A methionine on a helix lay in the middle of the site, with alanines and lysines close by and a loop carrying a tryptophan, an arginine and a phenylalanine to one side. The target was a DUF3658 domain-containing protein from Pseudomonadota, possibly just one domain of it, and the binder was a nanobody. All structures and binding effects described here were computed, and none was measured.

Target sequence: MSSTDALDNFILDAVDSSWQKVAMVVAKAITDQGLEFPKSEDDAEFVASRIRLLVQAGHLEAAGDVSNWRFSEIRRAAISAGAA

Starting nanobody, numbered sequentially along the chain: EVQLLESGGGLVQPGGSLRLSCAASGRTSSILLQGWFRQAPGKGREFVATIIVAFGLPYYGDSVKGRFTISRDNSKNTAYLQMNSLRAEDTAVYYCAAGRDDSGSLSNEDAYKYWGQGTQVTVSS

Co-folded model of the target and the binder:
């Protein structure tokens, strides 16, 4: 399992159907002792980029501009998103 | 295993200011949120303000926006609540709280595992 797969799973496990602050999810990820991050990148921005990709892939929904992650929210996407 | 020590409460006239402090000790690396709730006599506990420790990013309850400012000195593990333009309805016991937001809502009491003893703020003419 790659380190990005582990981070993506962490994000999905931390987010439920309720709206949550992206900044809080980022904070949880960068303080988790079991996750590894590219040493040449800002850890918070790396996590935010994975969240943005999970939104684009339809796994998460966003409220607000997810590129402005300090001021946006996410939740788990509805289970029927892939079927519609 | 995290202790929160509050200070700065007291009696103040309407329109006045107070600054509350909350010093965290123990296993402080485990906290992601530090903030305040308040409880007036006969009422439930109300969210006041919190800060996401990693980013210094503050959030406020609607009743205090524009009047209160939360900040943190990370070298001292201490949060501060600057309360300006105080009103009679701000009278309450103020509780410092810290936690990790396991519930997904940073304004919910359930996000906070550790609580201070409370400090009285009284706004009276």
């Amino acid at each position: 399992m790659s380190s990005t797969d582990a981070l993506d799973n962490f994000i999905l496990d931390a987010v439920d159907s309720s709206w949550q602050k992206v900044a809080m999810v980022v904070a949880k990820a960068i303080t988790d002792q079991g996750l590894e991050f590219p040493k040449s990148e800002d850890d918070a921005e790396f996590v935010a980029s994975r969240i943005r990709l999970l939104v684009q892939a339809g796994h998460l929904e966003a409220a607000g501009d997810v590129s402005n992650w300090r001021f946006s929210e996410i939740r788990r996407a509805a289970i029927s998103a892939g079927a519609a | 295993e995290v202790q929160l020590l509050e200070s700065g409460g007291g009696l103040v006239q309407p329109g006045g200011s107070l600054r509350l402090s909350c010093a965290a000790s123990g296993r402080t690396s485990s906290i992601l949120l530090q903030g305040w709730f308040r409880q007036a006599p006969g009422k439930g506990r109300e969210f006041v303000a919190t800060i996401i420790v990693a980013f210094g990013l503050p959030y406020y309850g609607d009743s205090v926006k524009g009047r209160f400012t939360i900040s943190r000195d990370n070298s001292k593990n201490t949060a501060y609540l600057q309360m300006n333009s105080l009103r009679a309805e701000d009278t309450a016991v103020y509780y410092c709280a810290a936690g990790r937001d396991d519930s997904g809502s940073l304004s919910n009491e359930d996000a906070y595992k550790y609580w201070g003893q409370g400090t009285q703020v009284t706004v009276s003419s």

The starting design was the initial reference. Each candidate was built on the current reference and compared with it.

The first candidate was D101G in CDR3. Asp101 had rested against that central methionine, the target's Met24, and hydrogen-bonded through its backbone to the target's Lys28. The substitution was predicted to improve binding, and the candidate became the reference. Gly101 kept the backbone bond, while the binder's Leu106 now reached Met24. Removing the carboxylate probably made room for a more suitable, nonpolar neighbour of the methionine.

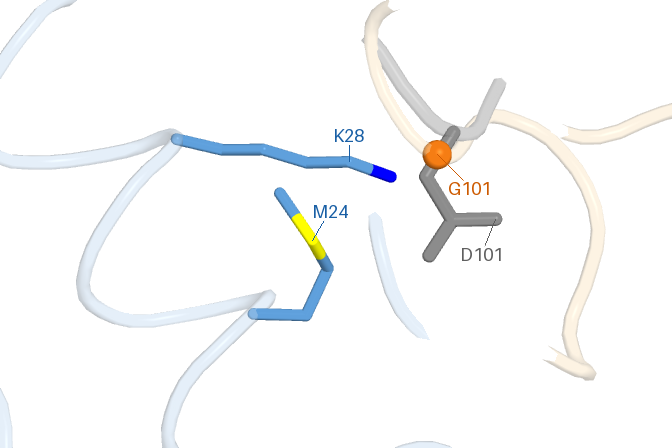
D101G beside the target's Met24 and Lys28, with the old side chain in gray, the new one in orange and target residues in blue. Here and below, any dashes link polar atoms that lie close in one sampled model; the text counts only contacts that most of the models share.

Y59F and G101R were tried together. Tyr59, in CDR2, had lain against the target's Lys21, and Gly101 had supplied the backbone bond to Lys28. The pair scored below the reference. Phe59 still met Lys21, but Arg101 only grazed the target's Lys28 and Asp32, and the bond was gone. A positive charge beside a lysine may have been unfavourable, though the lost tyrosine hydroxyl could also have mattered.

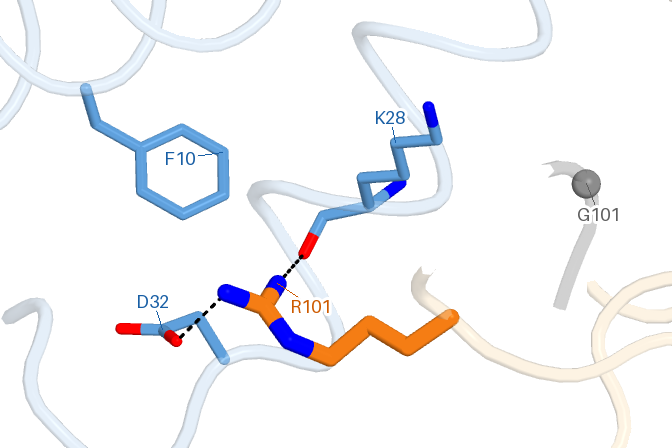
G101R near the target's Phe10, Lys28 and Asp32, with the old binder laid onto the new pose.

I52W and A54I enlarged two CDR2 residues. Ile52 had sat against the target's Ala23 and Met24, while Ala54 had just brushed its Ala27 and Ile30. By the model, this candidate was far less likely to bind. It could not be placed reliably on the target. An indole may have been too large for the space beside the helix, but the substitutions were not tested singly.

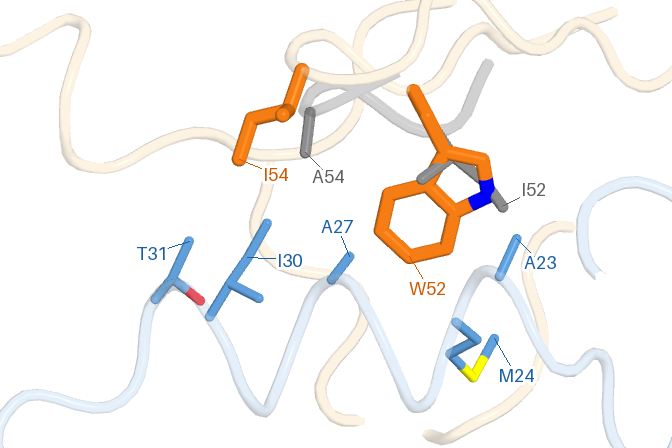
I52W and A54I with the target's Ala23, Met24, Ala27, Ile30 and Thr31.

L106Y replaced the CDR3 leucine that touched the target's Lys21 and Met24. It came out behind in the prediction. Tyr106 kept Lys21 but lost Met24, and a new hydrogen bond from the binder's Arg100 to the target's Thr31 did not compensate. The flat, rigid ring presumably fitted beside the methionine less well than leucine had.

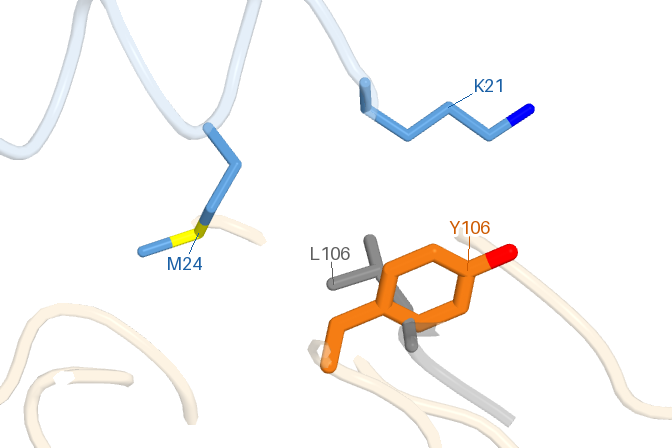
L106Y next to the target's Lys21 and Met24.

The next candidate combined L32F, G104S and L106G. Leu32, in CDR1, had spanned the target's Met24, Lys28 and Thr31. Gly104 had skimmed the target's Trp19 and Gln20, and Leu106 had touched Lys21 and Met24. The combination was predicted to impair binding severely. No dependable pose emerged, perhaps because two of the leucines around Met24 were altered at once, one enlarged and the other stripped of its side chain.

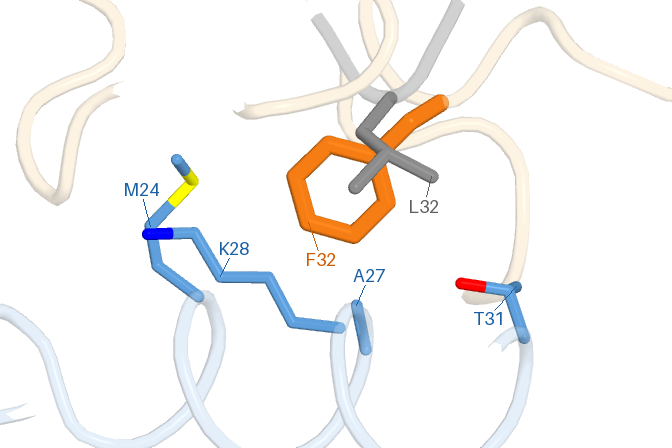
L32F facing the target's Met24, Ala27, Lys28 and Thr31.

G104S was then made alone, at the glycine that lay just within reach of the target's Trp19 and Gln20. It scored about level with the reference and was not kept. Ser104 settled against Gln20 without evident benefit. A small polar group seemed tolerable at this edge, which pointed to the two leucine substitutions as the source of the previous loss.

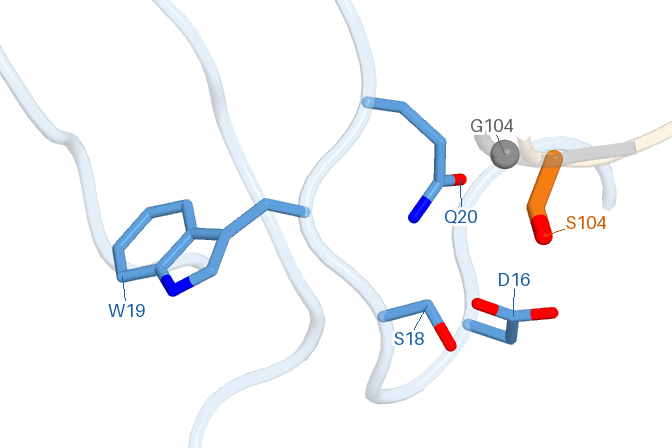
G104S near the target's Asp16, Ser18, Trp19 and Gln20.

L57Q put an amide in place of the CDR2 leucine that leaned on the target's Arg70. The candidate was less likely to bind, by the model. Gln57 touched the target's Phe71 instead and formed no hydrogen bond across the interface. In this setting it seemed to give up a nonpolar contact without finding a partner for its polar end.

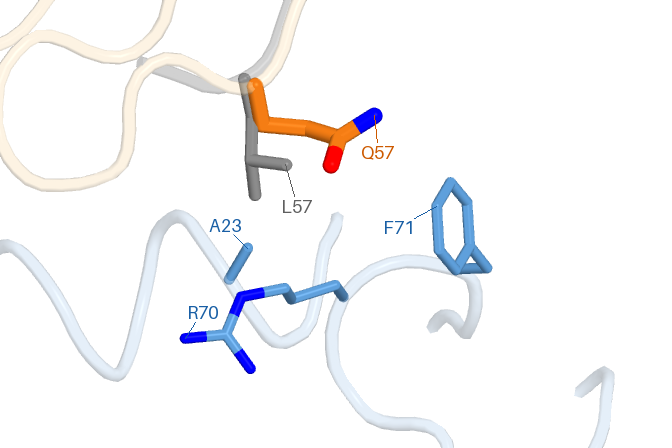
L57Q with the target's Ala23, Arg70 and Phe71.

L57M, G101W and L106W came as a set. The old residues had contacted the target's Arg70, Lys28, and Lys21 and Met24, respectively. The set came out far behind in the prediction, and the pose shifted. Met57 stayed on Arg70, Trp106 touched only Lys21, and Trp101 spread over the target's Lys21, Ala23 and Met24 while keeping the backbone bond. The binder's Ala54 gained the target's Ile30, but its Leu32 and Leu33 lost Met24, and its Ile52 lost Ala23. The added bulk appeared to displace existing packing.

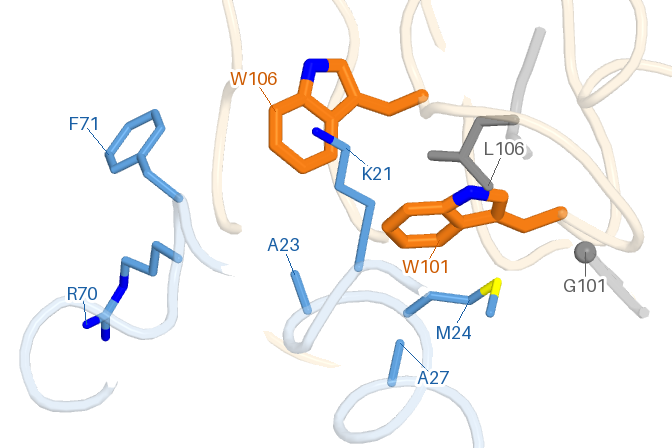
G101W and L106W among the target's Lys21, Ala23, Met24, Ala27, Arg70 and Phe71.

F55W was paired with R100L. Phe55, in CDR2, had occupied a hydrophobic pocket lined by the target's Ala23, Val26, Ala27, Ile30, Ala44 and Trp69, whereas Arg100 had only lightly met Met24 and Lys28. This candidate scored far below the reference. Trp55 retained the pocket contacts and added a hydrogen bond to the Ala23 backbone, and Leu100 remained marginal. The contacts did not explain the drop, and either substitution could have caused it.

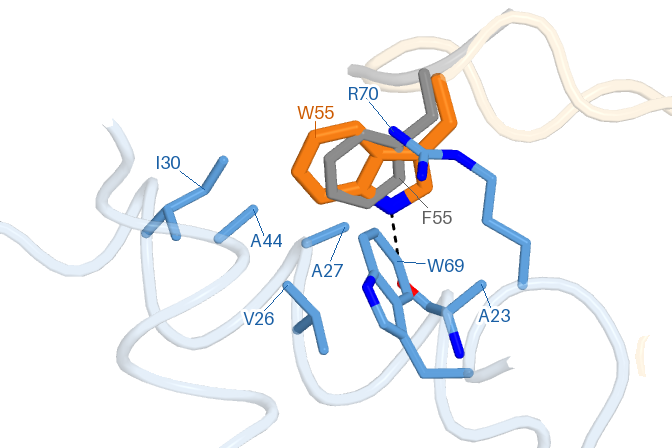
F55W amid the target's Ala23, Val26, Ala27, Ile30, Ala44, Trp69 and Arg70.

F55N changed only the pocket phenylalanine, which had reached from the target's Ala23 to its Trp69. The model made this candidate much less likely to bind and found no convincing placement for it. A short polar amide would probably leave the pocket underfilled and be costly to bury among nonpolar side chains.

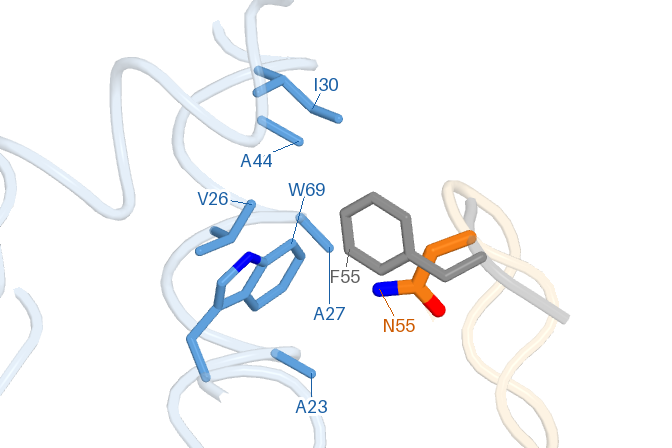
F55N with the target's Ala23, Val26, Ala27, Ile30, Ala44 and Trp69.

L33Y and L57V altered the CDR1 leucine touching the target's Met24 and the CDR2 leucine touching its Arg70. Together they were predicted to impair binding greatly. The complex had no trustworthy pose. Tyrosine might have crowded Met24, or the shorter valine might have fallen short of Arg70, and the two effects could not be separated.

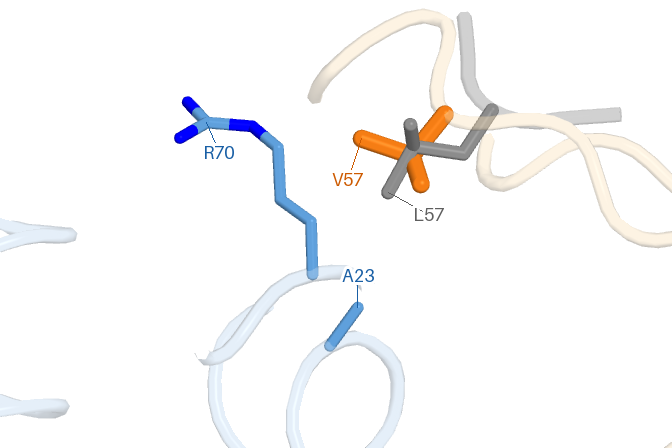
L57V near the target's Ala23 and Arg70.

F55P put proline where the aromatic ring had met the target's helix, Ala44 and Trp69. It came out far behind the reference in the prediction, with no settled binding mode. Although nonpolar, proline has little reach, and its constrained backbone may also have distorted CDR2.

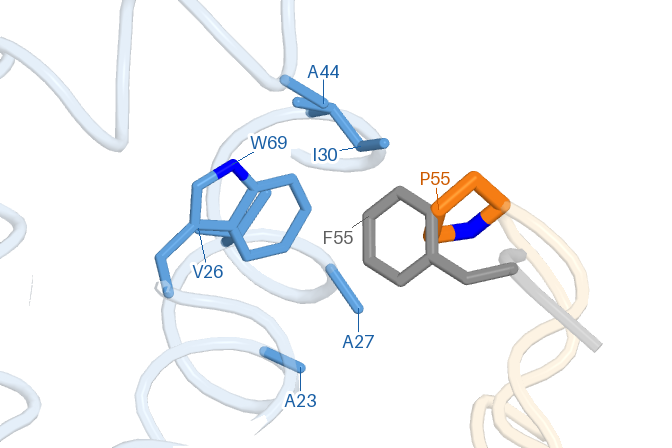
F55P with the target's Ala23, Val26, Ala27, Ile30, Ala44 and Trp69.

F55G and R100Y removed the pocket side chain and replaced the arginine lying loosely by the target's Met24 and Lys28. The candidate scored far below the reference and could not be positioned with confidence. Given the results with asparagine and proline, an empty pocket seemed explanation enough, leaving the effect of Tyr100 unknown.

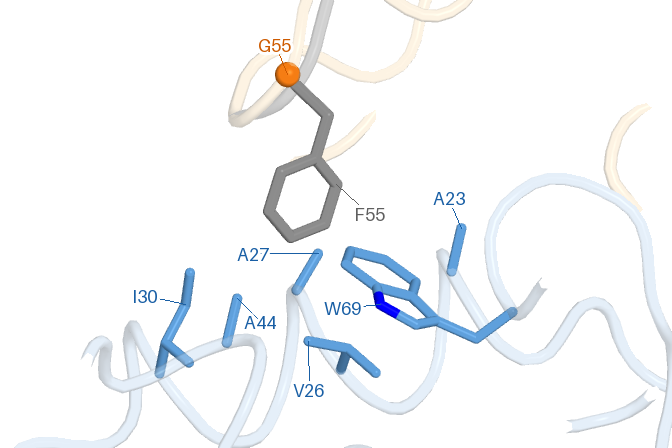
F55G with the target's Ala23, Val26, Ala27, Ile30, Ala44 and Trp69, the variant laid onto the earlier design's pose.

G101M restored a side chain to the glycine whose backbone bonded to the target's Lys28. It was predicted to impair binding. Met101 kept the bond and lay against the target's Met24 and Lys28, but the binder's Leu106 lost Met24, a contact also absent with Asp101. Since even a nonpolar side chain did not help, the advantage of glycine probably lay in its small size or backbone freedom.

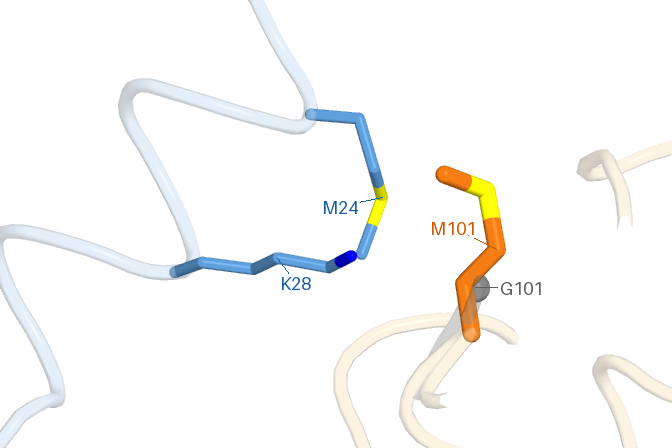
G101M beside the target's Met24 and Lys28.

L32F returned alongside L106P. Both binder leucines had touched the target's Met24, with Leu32 also reaching Lys28 and Thr31, and Leu106 reaching Lys21. By the model, the pair was far less likely to bind. Again no credible pose was found. Phe32 may have been too bulky against the helix, but both candidates carrying it also changed position 106, so its role stayed uncertain.

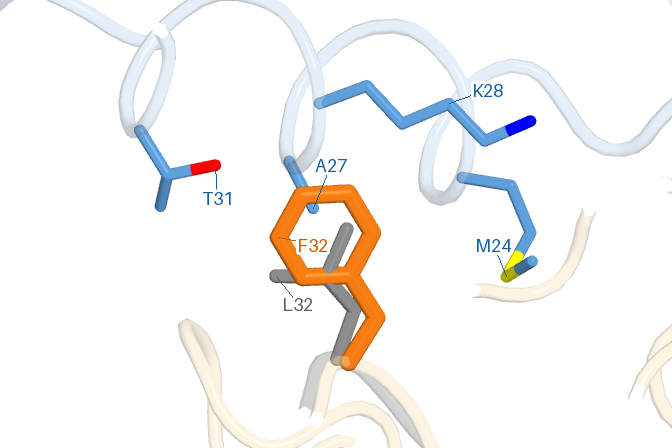
L32F with the target's Met24, Ala27, Lys28 and Thr31.

A54I was next combined with S107D. Ala54 had hardly reached the target's Ala27 and Ile30, and Ser107, in CDR3, had made no lasting contact. The candidate came out ahead in the prediction and became the reference. Ile54 now sat firmly against Ala27 and Ile30, and the binder's Arg100 hydrogen-bonded to the target's Thr31. Asp107 made no persistent contact, and Leu106 touched only Lys21. Fuller coverage of the nonpolar helix face was a plausible cause, though the aspartate could have helped indirectly. The result also cast suspicion on Trp52 in the earlier pairing with A54I.

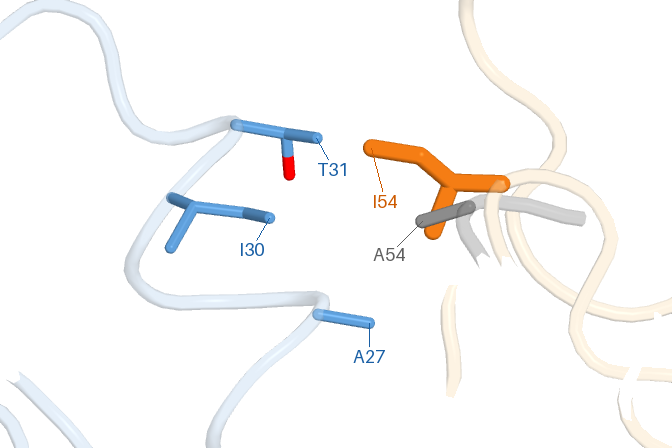
A54I with the target's Ala27, Ile30 and Thr31.

G56N, L57Q and L106S were applied to this new reference. Gly56 had made no regular contact, Leu57 had leaned on the target's Arg70, and Leu106 on its Lys21. The candidate scored above the reference, and all three substitutions were kept. Gln57 now hydrogen-bonded to Arg70 and lay against both it and the target's Phe71, while the backbone of the binder's Phe55 gained a bond to Arg70. Asn56 stayed off the target, and Ser106 only grazed Lys21. As L57Q alone had scored lower, the surrounding changes may have positioned CDR2 to satisfy the amide. Leu106, already off Met24, may have become dispensable. No single substitution could be credited.

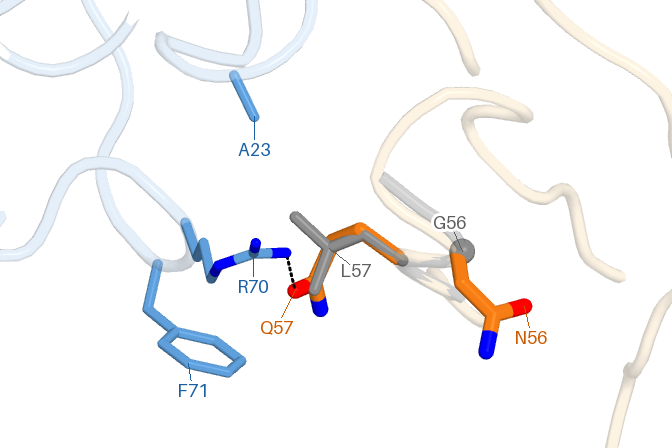
L57Q and G56N near the target's Ala23, Arg70 and Phe71.

That candidate was the best overall, carrying A54I, G56N, L57Q, D101G, L106S and S107D. By the model it was far more likely to bind than the starting design, although confidence in its interface was only moderate. It also showed hydrogen bonds from the binder's Tyr59 and Ser105 to the target backbone, at Arg70 and Trp19 respectively.

Final sequence: EVQLLESGGGLVQPGGSLRLSCAASGRTSSILLQGWFRQAPGKGREFVATIIVIFNQPYYGDSVKGRFTISRDNSKNTAYLQMNSLRAEDTAVYYCAAGRGDSGSSDNEDAYKYWGQGTQVTVSS

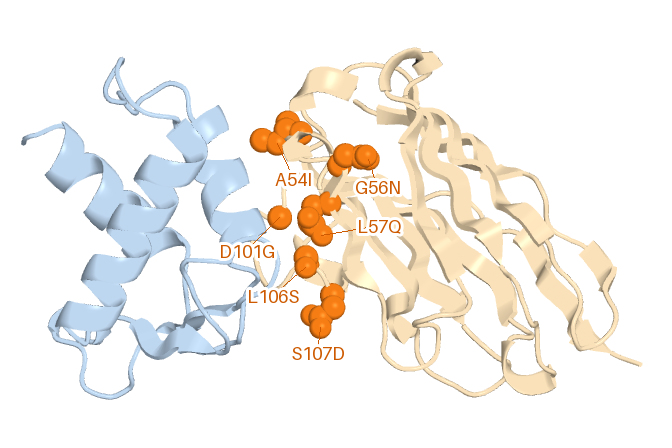
The whole final complex, with the target in pale blue, the binder in pale orange and side chains that differ from the start as orange spheres.

For this target, the predictions favoured a phenylalanine at binder position 55, filling the pocket between the helix and the target's Ala44 and Trp69. They favoured medium-sized aliphatic side chains along the helix: the binder's Leu32, Leu33 and Ile52 around the target's Met24, and Ile54 over its Ala27 and Ile30. Glycine was preferred at binder position 101, where the backbone was enough to engage the target's Lys28. Around this core, the best design used polar groups with partners, placing Gln57 at the target's Arg70, Tyr59 at that residue's backbone and Arg100 at the target's Thr31. Glutamine at 57 appeared useful only in a setting where it could hydrogen-bond.

The predictions disfavoured small or polar replacements for the binder's Phe55 and every side chain tried at 101. They also disfavoured each candidate that introduced an aromatic ring near the target's Met24, at binder positions 32, 33, 52, 101 or 106, although most of those were tested only in combination.